The starting design is a 94-residue minibinder that rests mainly its second, fourth and fifth helices against a type II toxin-antitoxin system death-on-curing family toxin from Altericroceibacterium indicum.

Target: MFAQKICSAARWIASPKRWPALVNEPRWLSVDDLITFNRLAVQQTGEPFSIRDQKLLESAWAKPQNHKTTKPQNHWHYGEQDIVLLAVQLLLDIARDHPFEQGNKRTAFAAADAFLYLNGYEMHAPDGTPLADLIVQAITGDVDEAMLISAVAWSTKAI

Starting design: SLDDFFSFLSSISGASKSSQKKIRTDLFNLLRYIRKEEPSRSDARKAAEEFMRKYGLSKDNFKEGLKLLKKDVKKWFGRDFVEIVDFVLDVLDE

Predicted complex (target, then binder):
């Protein structure tokens, strides 16, 4: 389901020229980045590229960014747990809202992976691992979001 | 199942859903600390005891919870998760 080639290309596209030390604000993907990830995903399977709903795409892109109004009052920077939470929120928003005609789950995974990478974290979730199955179950609501956050955090380390 | 673990936590802590989320987060942070830092058995025990104290867990209740967690999530987290949980269980048996 989640192609490793798409995630590798997404990380390269999102890769910073130099890794940030500590930041007060997460580094965000653009809407164009999400579109590019979807084009890569559907190209790999020979599916046509199409945006189903531009408003839903922009909404899914924006929702995790609203968390910066709720960031911890006692912290001067985002920690690993904050970044992982935002990555999972981005993943679930894209996958559930279906802003593209095809490839939404693959795009959601690539976006979350690239977002983590852009912010200095690397998720180790090879294709065919149980993490991919857990992500699908979280998308359908069979597993709660907190479980997905815990699993992603377990599979993620600082670069 | 994972529901079994959190039902267990609810029963011993009186936890709301928000409290269960925090307990879960702190538990996985403890396990990630042990995996990353590979502390001595003494330091690992201290960290586990601090977690138990924070949430009012007895050693027996915490060990039961870890066994449920291990059973419910080993297919999602891989063998290194099982090894870390088993390490904590062994440390608590001392």
């Amino acid at each position: 389901m989640f192609a490793q080639k798409i995630c590798s290309a997404a990380r390269w596209i999102a890769s910073p020229k130099r890794w940030p030390a500590l930041v007060n604000e997460p580094r965000w993907l653009s809407v164009d980045d999400l579109i590019t990830f979807n084009r890569l995903a559907v190209q790999q399977t020979g599916e046509p590229f199409s945006i189903r709903d531009q408003k839903l795409l922009e909404s899914a892109w924006a929702k995790p960014q609203n968390h910066k109004t709720t960031k911890p009052q006692n912290h001067w920077h985002y920690g690993e747990q904050d970044i992982v939470l935002l990555a999972v929120q981005l993943l679930l928003d894209i996958a559930r809202d279906h802003p593209f005609e095809q490839g939404n789950k693959r795009t959601a995974f690539a976006a979350a992976d690239a977002f983590l990478y852009l912010n200095g974290y690397e998720m180790h979730a090879p294709d065919g691992t149980p993490l991919a199955d857990l992500i699908v179950q979280a998308i359908t609501g069979d597993v709660d979001e907190a479980m997905l956050i815990s699993a992603v955090a377990w599979s993620t380390k600082a670069i | 199942s994972l529901d079994d673990f959190f039902s267990f936590l609810s029963s011993i802590s009186g936890a709301s859903k928000s409290s269960q989320k925090k307990i879960r987060t702190d538990l996985f942070n403890l396990l990630r600390y042990i995996r990353k830092e590979e502390p001595s058995r003494s330091d690992a025990r201290k960290a586990a005891e601090e977690f138990m104290r924070k949430y009012g867990l007895s050693k027996d209740n915490f060990k039961e919870g870890l066994k449920l967690l291990k059973k419910d999530v080993k297919k999602w987290f891989g063998r290194d998760f099982v090894e870390i949980v088993d390490f904590v269980l062994d440390v608590l048996d001392e």

Every complex here is a model, and every outcome a prediction rather than a measurement.

The binder's Leu31, Arg32, Arg35, Phe77, Asp80, Phe81 and Ile84 gather around the target's Trp154. Binder Phe28 lies against target Ser150, and binder Trp76 against target Pro130, Asp133 and Leu134. Binder Arg24 and Arg32 form salt bridges with target Asp144 and Glu80, respectively. Each round edits the best binder so far, called the reference.

What effect does R32I/R35H have on binding? Predicted binding improves, and both edits are kept. These helix 2 positions still pack on target Trp154, but give up the Glu80 salt bridge and hydrogen bonds to the target backbone. The pose shifts, and binder Lys36 now bonds to the backbone of target Ala153 and Thr156. Shorter side chains may allow a better seat, though neither edit is tested alone.

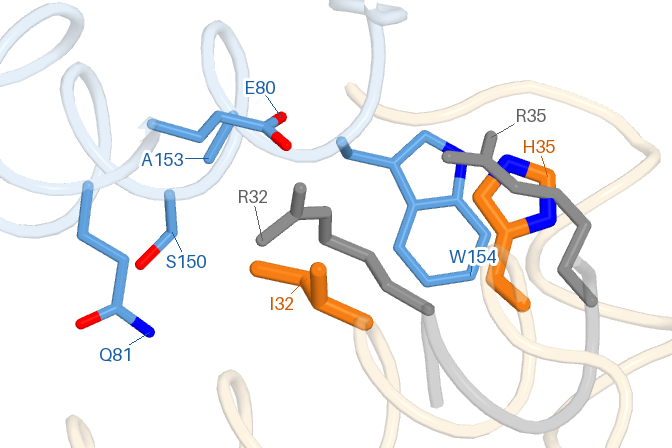
R32I/R35H near target Glu80, Ala153 and Trp154, with old side chains gray, new ones orange and target residues blue. Dashes in these pictures mark polar contacts in a single prediction; the text goes by what most predictions agree on, which may be fewer bonds.

Were the binder to carry F6M/D80H/F81W, how would it fare? Likely far worse than the reference, with no reliable pose. Binder Phe6 only grazes target Met147, whereas Asp80 and Phe81, in helix 5, both press on target Trp154. Two larger side chains may crowd that tryptophan.

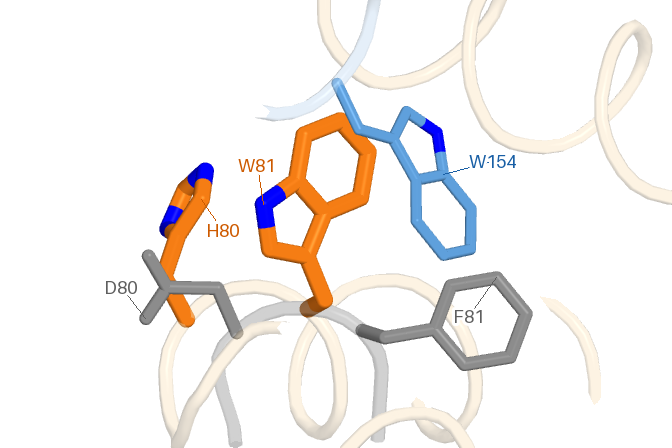
F81W and D80H beside target Trp154.

Does the N29D/K75P variant bind more tightly than the reference? Yes, in the prediction, and it becomes the reference. Position 29 loses a faint contact with target Gln81, while Pro75, in helix 4, brushes target Pro130 as the lysine did. Binder Trp76 regains packing on Pro130, and Arg24 adds packing on target Met147. The benefit may therefore be indirect.

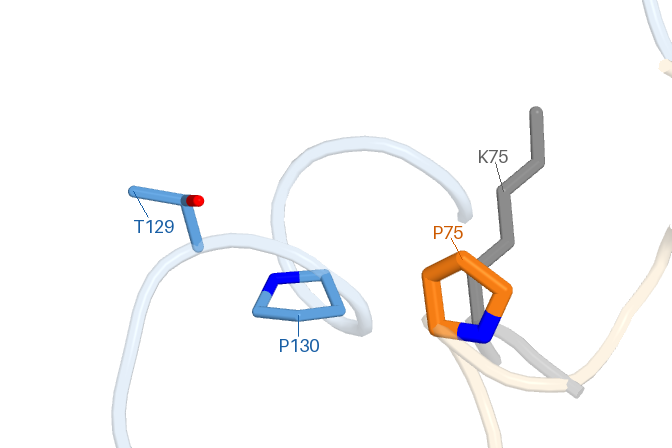
K75P beside target Thr129 and Pro130.

Assuming F28A/I84M were built, would it beat the reference? Probably not; it is predicted to fall far short, without a settled pose. Binder Phe28 covers target Met147 and Ser150, and Ile84 meets target Trp154. Methionine preserves a greasy side chain, while alanine removes a whole ring, making F28A the likelier culprit.

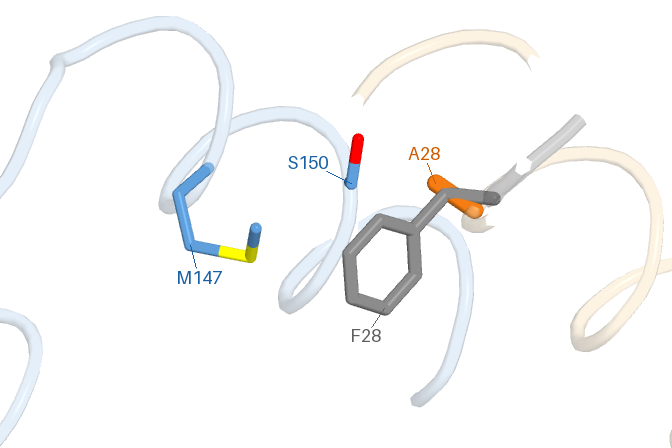
F28A beside target Met147 and Ser150.

How does K21R/L31F affect binding? Predicted binding suffers. In helix 2, Arg21 turns the lysine's packing on target Asp144 into a salt bridge, and Phe31 skims target Trp154 just as leucine did. These contacts do not explain the loss, but a new salt bridge evidently guarantees nothing.

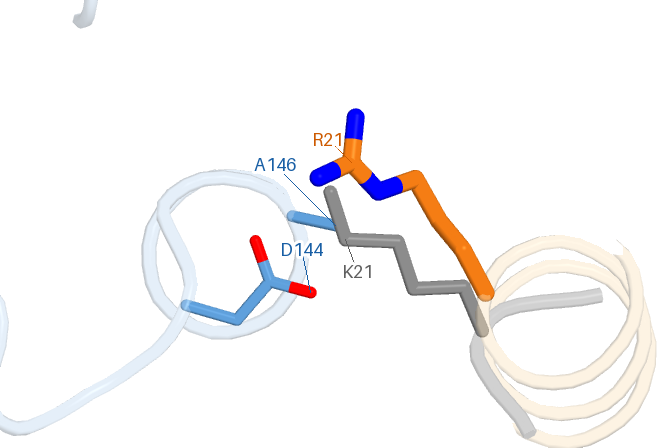
K21R near target Asp144 and Ala146.

With L2K/P75S/F77Y, how would the binder fare? Likely worse than the reference. Position 2 has no lasting contact either way, and Ser75 still brushes target Pro130. Tyr77 keeps the phenylalanine's packing on target Ser150, Ala151 and Trp154 and adds a hydrogen bond to the Ala151 backbone. However, binder Trp76 slips off Pro130, perhaps because the rigid proline next door helped position it.

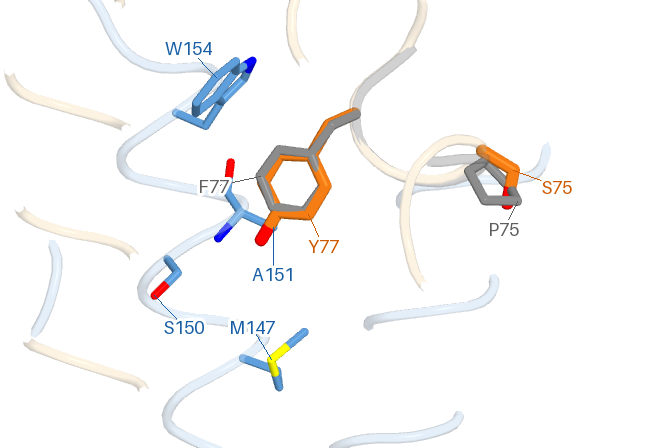
F77Y and P75S, with the old binder laid onto the new pose and target Met147, Ser150, Ala151 and Trp154 drawn.

Does R24D/F28Y/L31V tighten binding? No, it is predicted to bind far less tightly, and the model cannot place it with confidence. Asp24 puts a negative charge where arginine paired with target Asp144. Tyr28 brings a hydroxyl to the patch at target Met147 and Ser150, and Val31 shortens a marginal contact with target Trp154. Charge repulsion is a plausible cause, though not isolated.

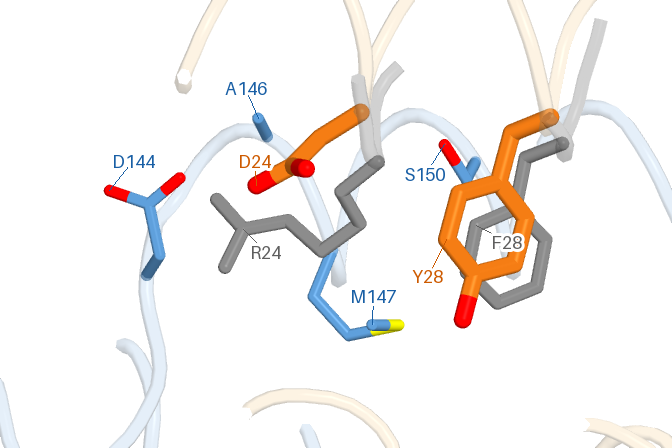
F28Y and R24D near target Asp144, Ala146, Met147 and Ser150.

If W76F/F81L were built, would it beat the reference? Probably not; the model has it falling short. Binder Trp76 spans target Pro130, Leu134 and Met147, whereas the smaller Phe76 reaches Leu134 and Gln137. Leu81 still meets target Trp154, but binder Arg24 loses Met147. Reduced cover of this hydrophobic surface may be the cost.

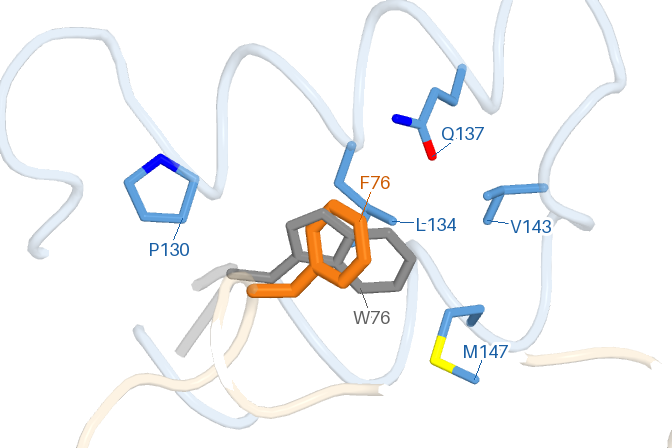
W76F among target Pro130, Leu134, Gln137, Val143 and Met147.

What does L31Y/H35F/F81A do to binding? Predicted binding suffers badly, and no dependable pose emerges. In the reference, binder His35 and Phe81 pack on target Trp154, with Leu31 at the fringe. Adding bulk on helix 2 while removing a ring from helix 5 may deform the cradle around that tryptophan.

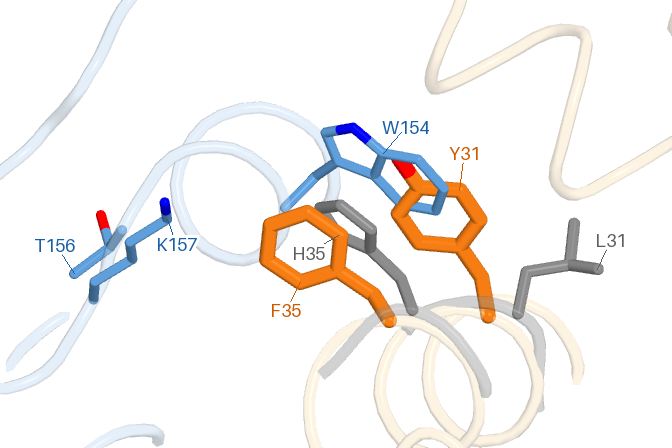
L31Y and H35F near target Trp154, Thr156 and Lys157, with the variant laid onto the earlier design's pose.

Were the binder to carry F77Q/I84L, how would it compare? Likely far worse, with its placement uncertain. Binder Phe77 lies across target Ser150, Ala151 and Trp154, and polar glutamine seems a poor substitute for that flat, nonpolar face. Leucine is a milder change at position 84, also beside Trp154, but may contribute.

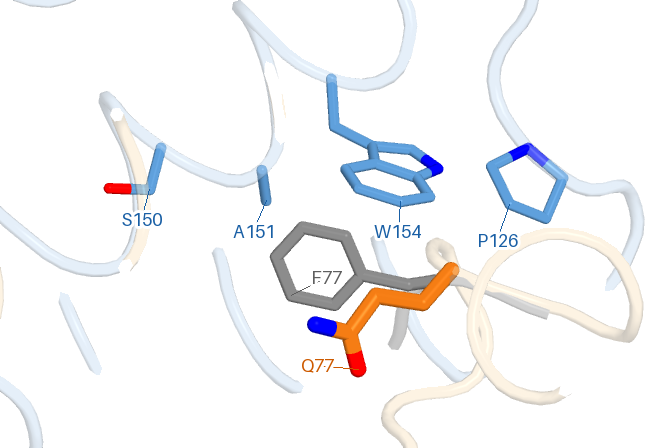
F77Q near target Pro126, Ser150, Ala151 and Trp154, with the variant laid onto the earlier design's pose.

Does the K21Y/I32M variant bind more tightly? No, far less tightly by prediction, and without a trustworthy pose. Tyrosine removes a positive charge beside target Asp144, while flexible methionine replaces the branched isoleucine fitted against target Ser150 and Trp154. Either could unsettle helix 2.

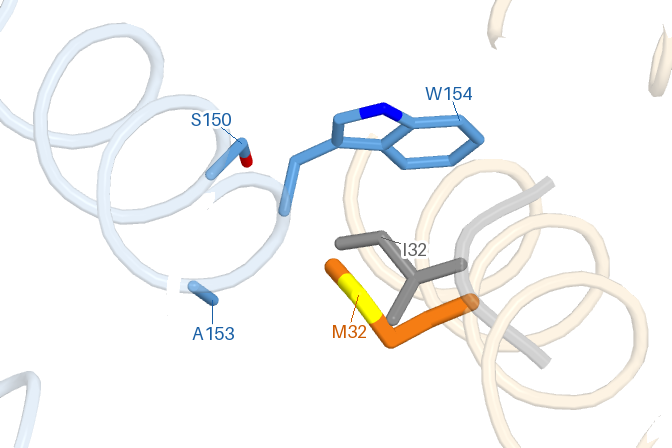
I32M beside target Ser150, Ala153 and Trp154.

Assuming F6Y/I84M/E94D were built, would it beat the reference? Most likely yes, by a wide margin, and all three edits carry forward. Tyr6, in helix 1, gains a light touch on target Asp144, Met84 packs on target Trp154 as isoleucine did, and position 94 stays clear. Binder Trp76 loses target Pro130, and Phe77 loses target Ser150. The contacts do not account for so large a gain, but Met84 is tolerated here, strengthening the suspicion against F28A.

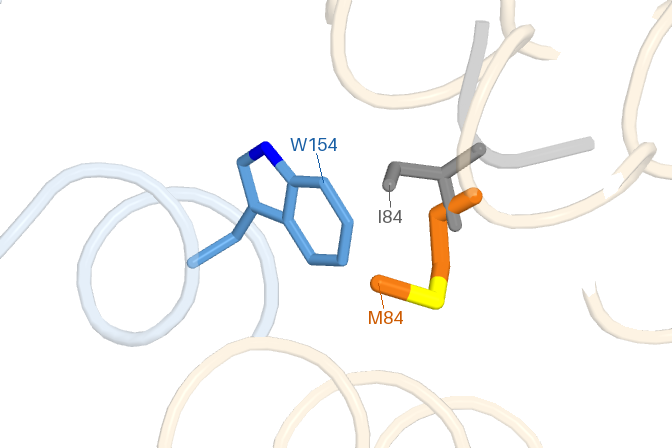
I84M beside target Trp154.

What is the effect of R24A/K54M/D80S? Predicted binding drops sharply. Ala24 loses both the salt bridge to target Asp144 and the packing on target Met147. Ser80 trades packing on target Trp154 for a hydrogen bond, and position 54 remains out of contact. The pose shifts, bringing binder Leu2 and Val73 onto Met147, apparently without replacing what arginine supplied.

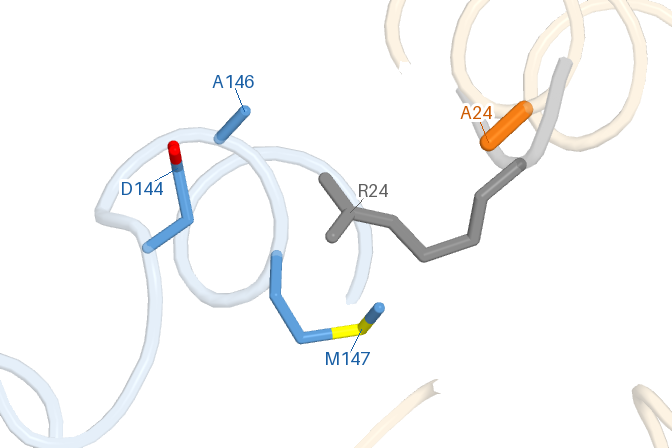
R24A near target Asp144, Ala146 and Met147.

Carrying R24A/H35R, how would the binder fare? Likely far worse than the reference. Position 24 again loses its target contacts, and binder Ile32 leaves target Ser150. Arg35 recovers its hydrogen bond to the backbone of target Trp154, and binder Lys21 bridges to target Asp144, yet neither rescues the design. Large losses in both alanine variants point toward Arg24 as an anchor.

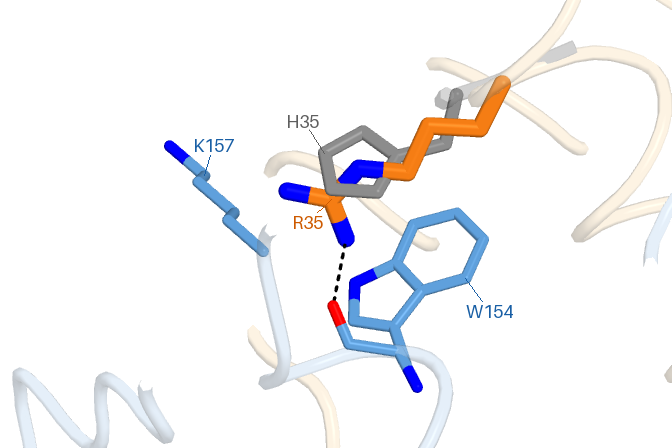
H35R near target Trp154 and Lys157.

Does T25N/D80S bind more tightly than the reference? No, it is expected to bind less tightly. Asn25, in helix 2, only grazes target Ala146, like the threonine before it. Ser80 again swaps packing on target Trp154 for a hydrogen bond, and binder His35 gains one to that residue's backbone. The aspartate's packing may be worth more than these bonds.

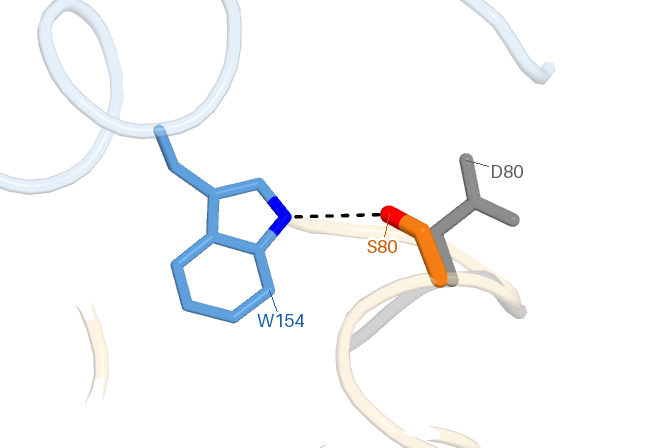
D80S beside target Trp154.

If T25N/A47N were built, would it beat the reference? Probably not; they are predicted to be about even, so the reference stays. Asn25 keeps the faint touch on target Ala146, and position 47, in helix 3, makes no lasting contact. With T25N apparently harmless, D80S probably caused the previous round's loss.

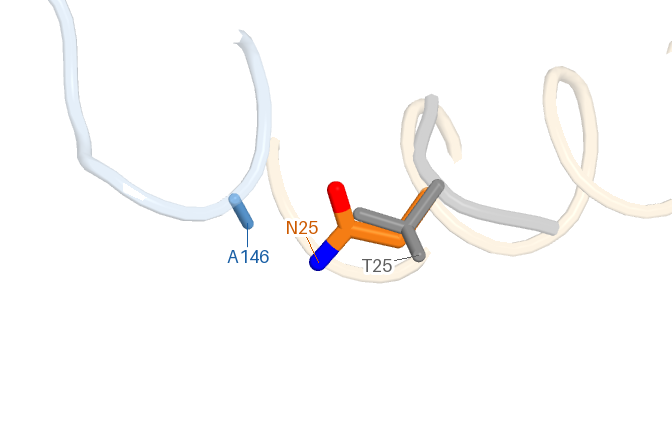
T25N beside target Ala146.

How does A47N/K54M affect binding? Predicted binding is essentially unaltered, and neither edit is kept. Both helix 3 positions, previously out of contact, now reach the target's own Trp76, Asn47 by a hydrogen bond and Met54 by packing. Binder Asp26 and Asp29 bond to target Asn74 and Gln81, respectively, while binder Ile32 leaves target Ser150. A wider footprint brings no net gain here.

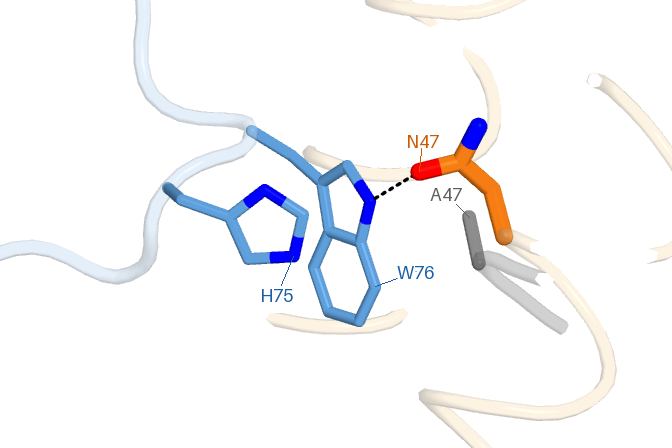
A47N near the target's His75 and Trp76.

The best design overall comes from round 12 and carries F6Y/N29D/R32I/R35H/K75P/I84M/E94D. It is predicted to bind far better than the start, with a confidently modelled interface.

Final design: SLDDFYSFLSSISGASKSSQKKIRTDLFDLLIYIHKEEPSRSDARKAAEEFMRKYGLSKDNFKEGLKLLKKDVKPWFGRDFVEMVDFVLDVLDD

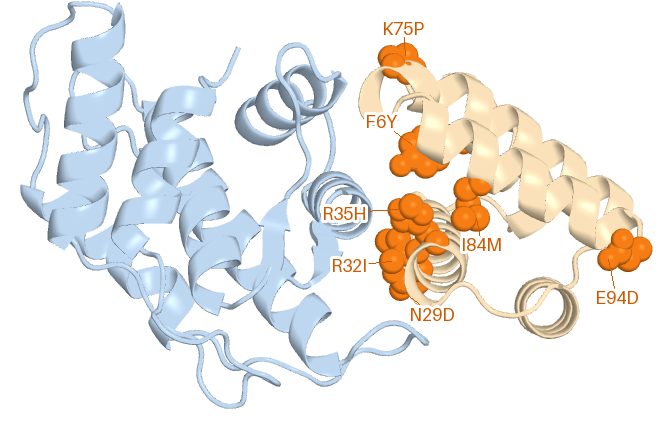
The final complex, with the target pale blue, the binder pale orange and side chains that differ from the start as orange spheres.

The predictions favor a close, largely hydrophobic cradle around target Trp154, formed by binder Ile32, His35, Phe77, Asp80, Phe81 and Met84. Along the same target helix, they favor phenylalanine at binder positions 28 and 77, covering Met147, Ser150 and Ala151, with a broad tryptophan at binder position 76 over target Leu134, Val143 and Met147. Long, positive side chains suit the acidic edges: binder Arg24 pairs with target Asp144, with Lys21 alongside, and binder Lys36 reaches target Glu80 and the backbone of Ala153 and Thr156.

The predictions disfavor removing Arg24, shrinking the aromatic residues or making them more polar, crowding Trp154, and trading packing for a hydrogen bond, though most of this evidence comes from combined edits. Binder positions 25, 47 and 54 appear tolerant, but extra contacts at that rim offer no predicted advantage.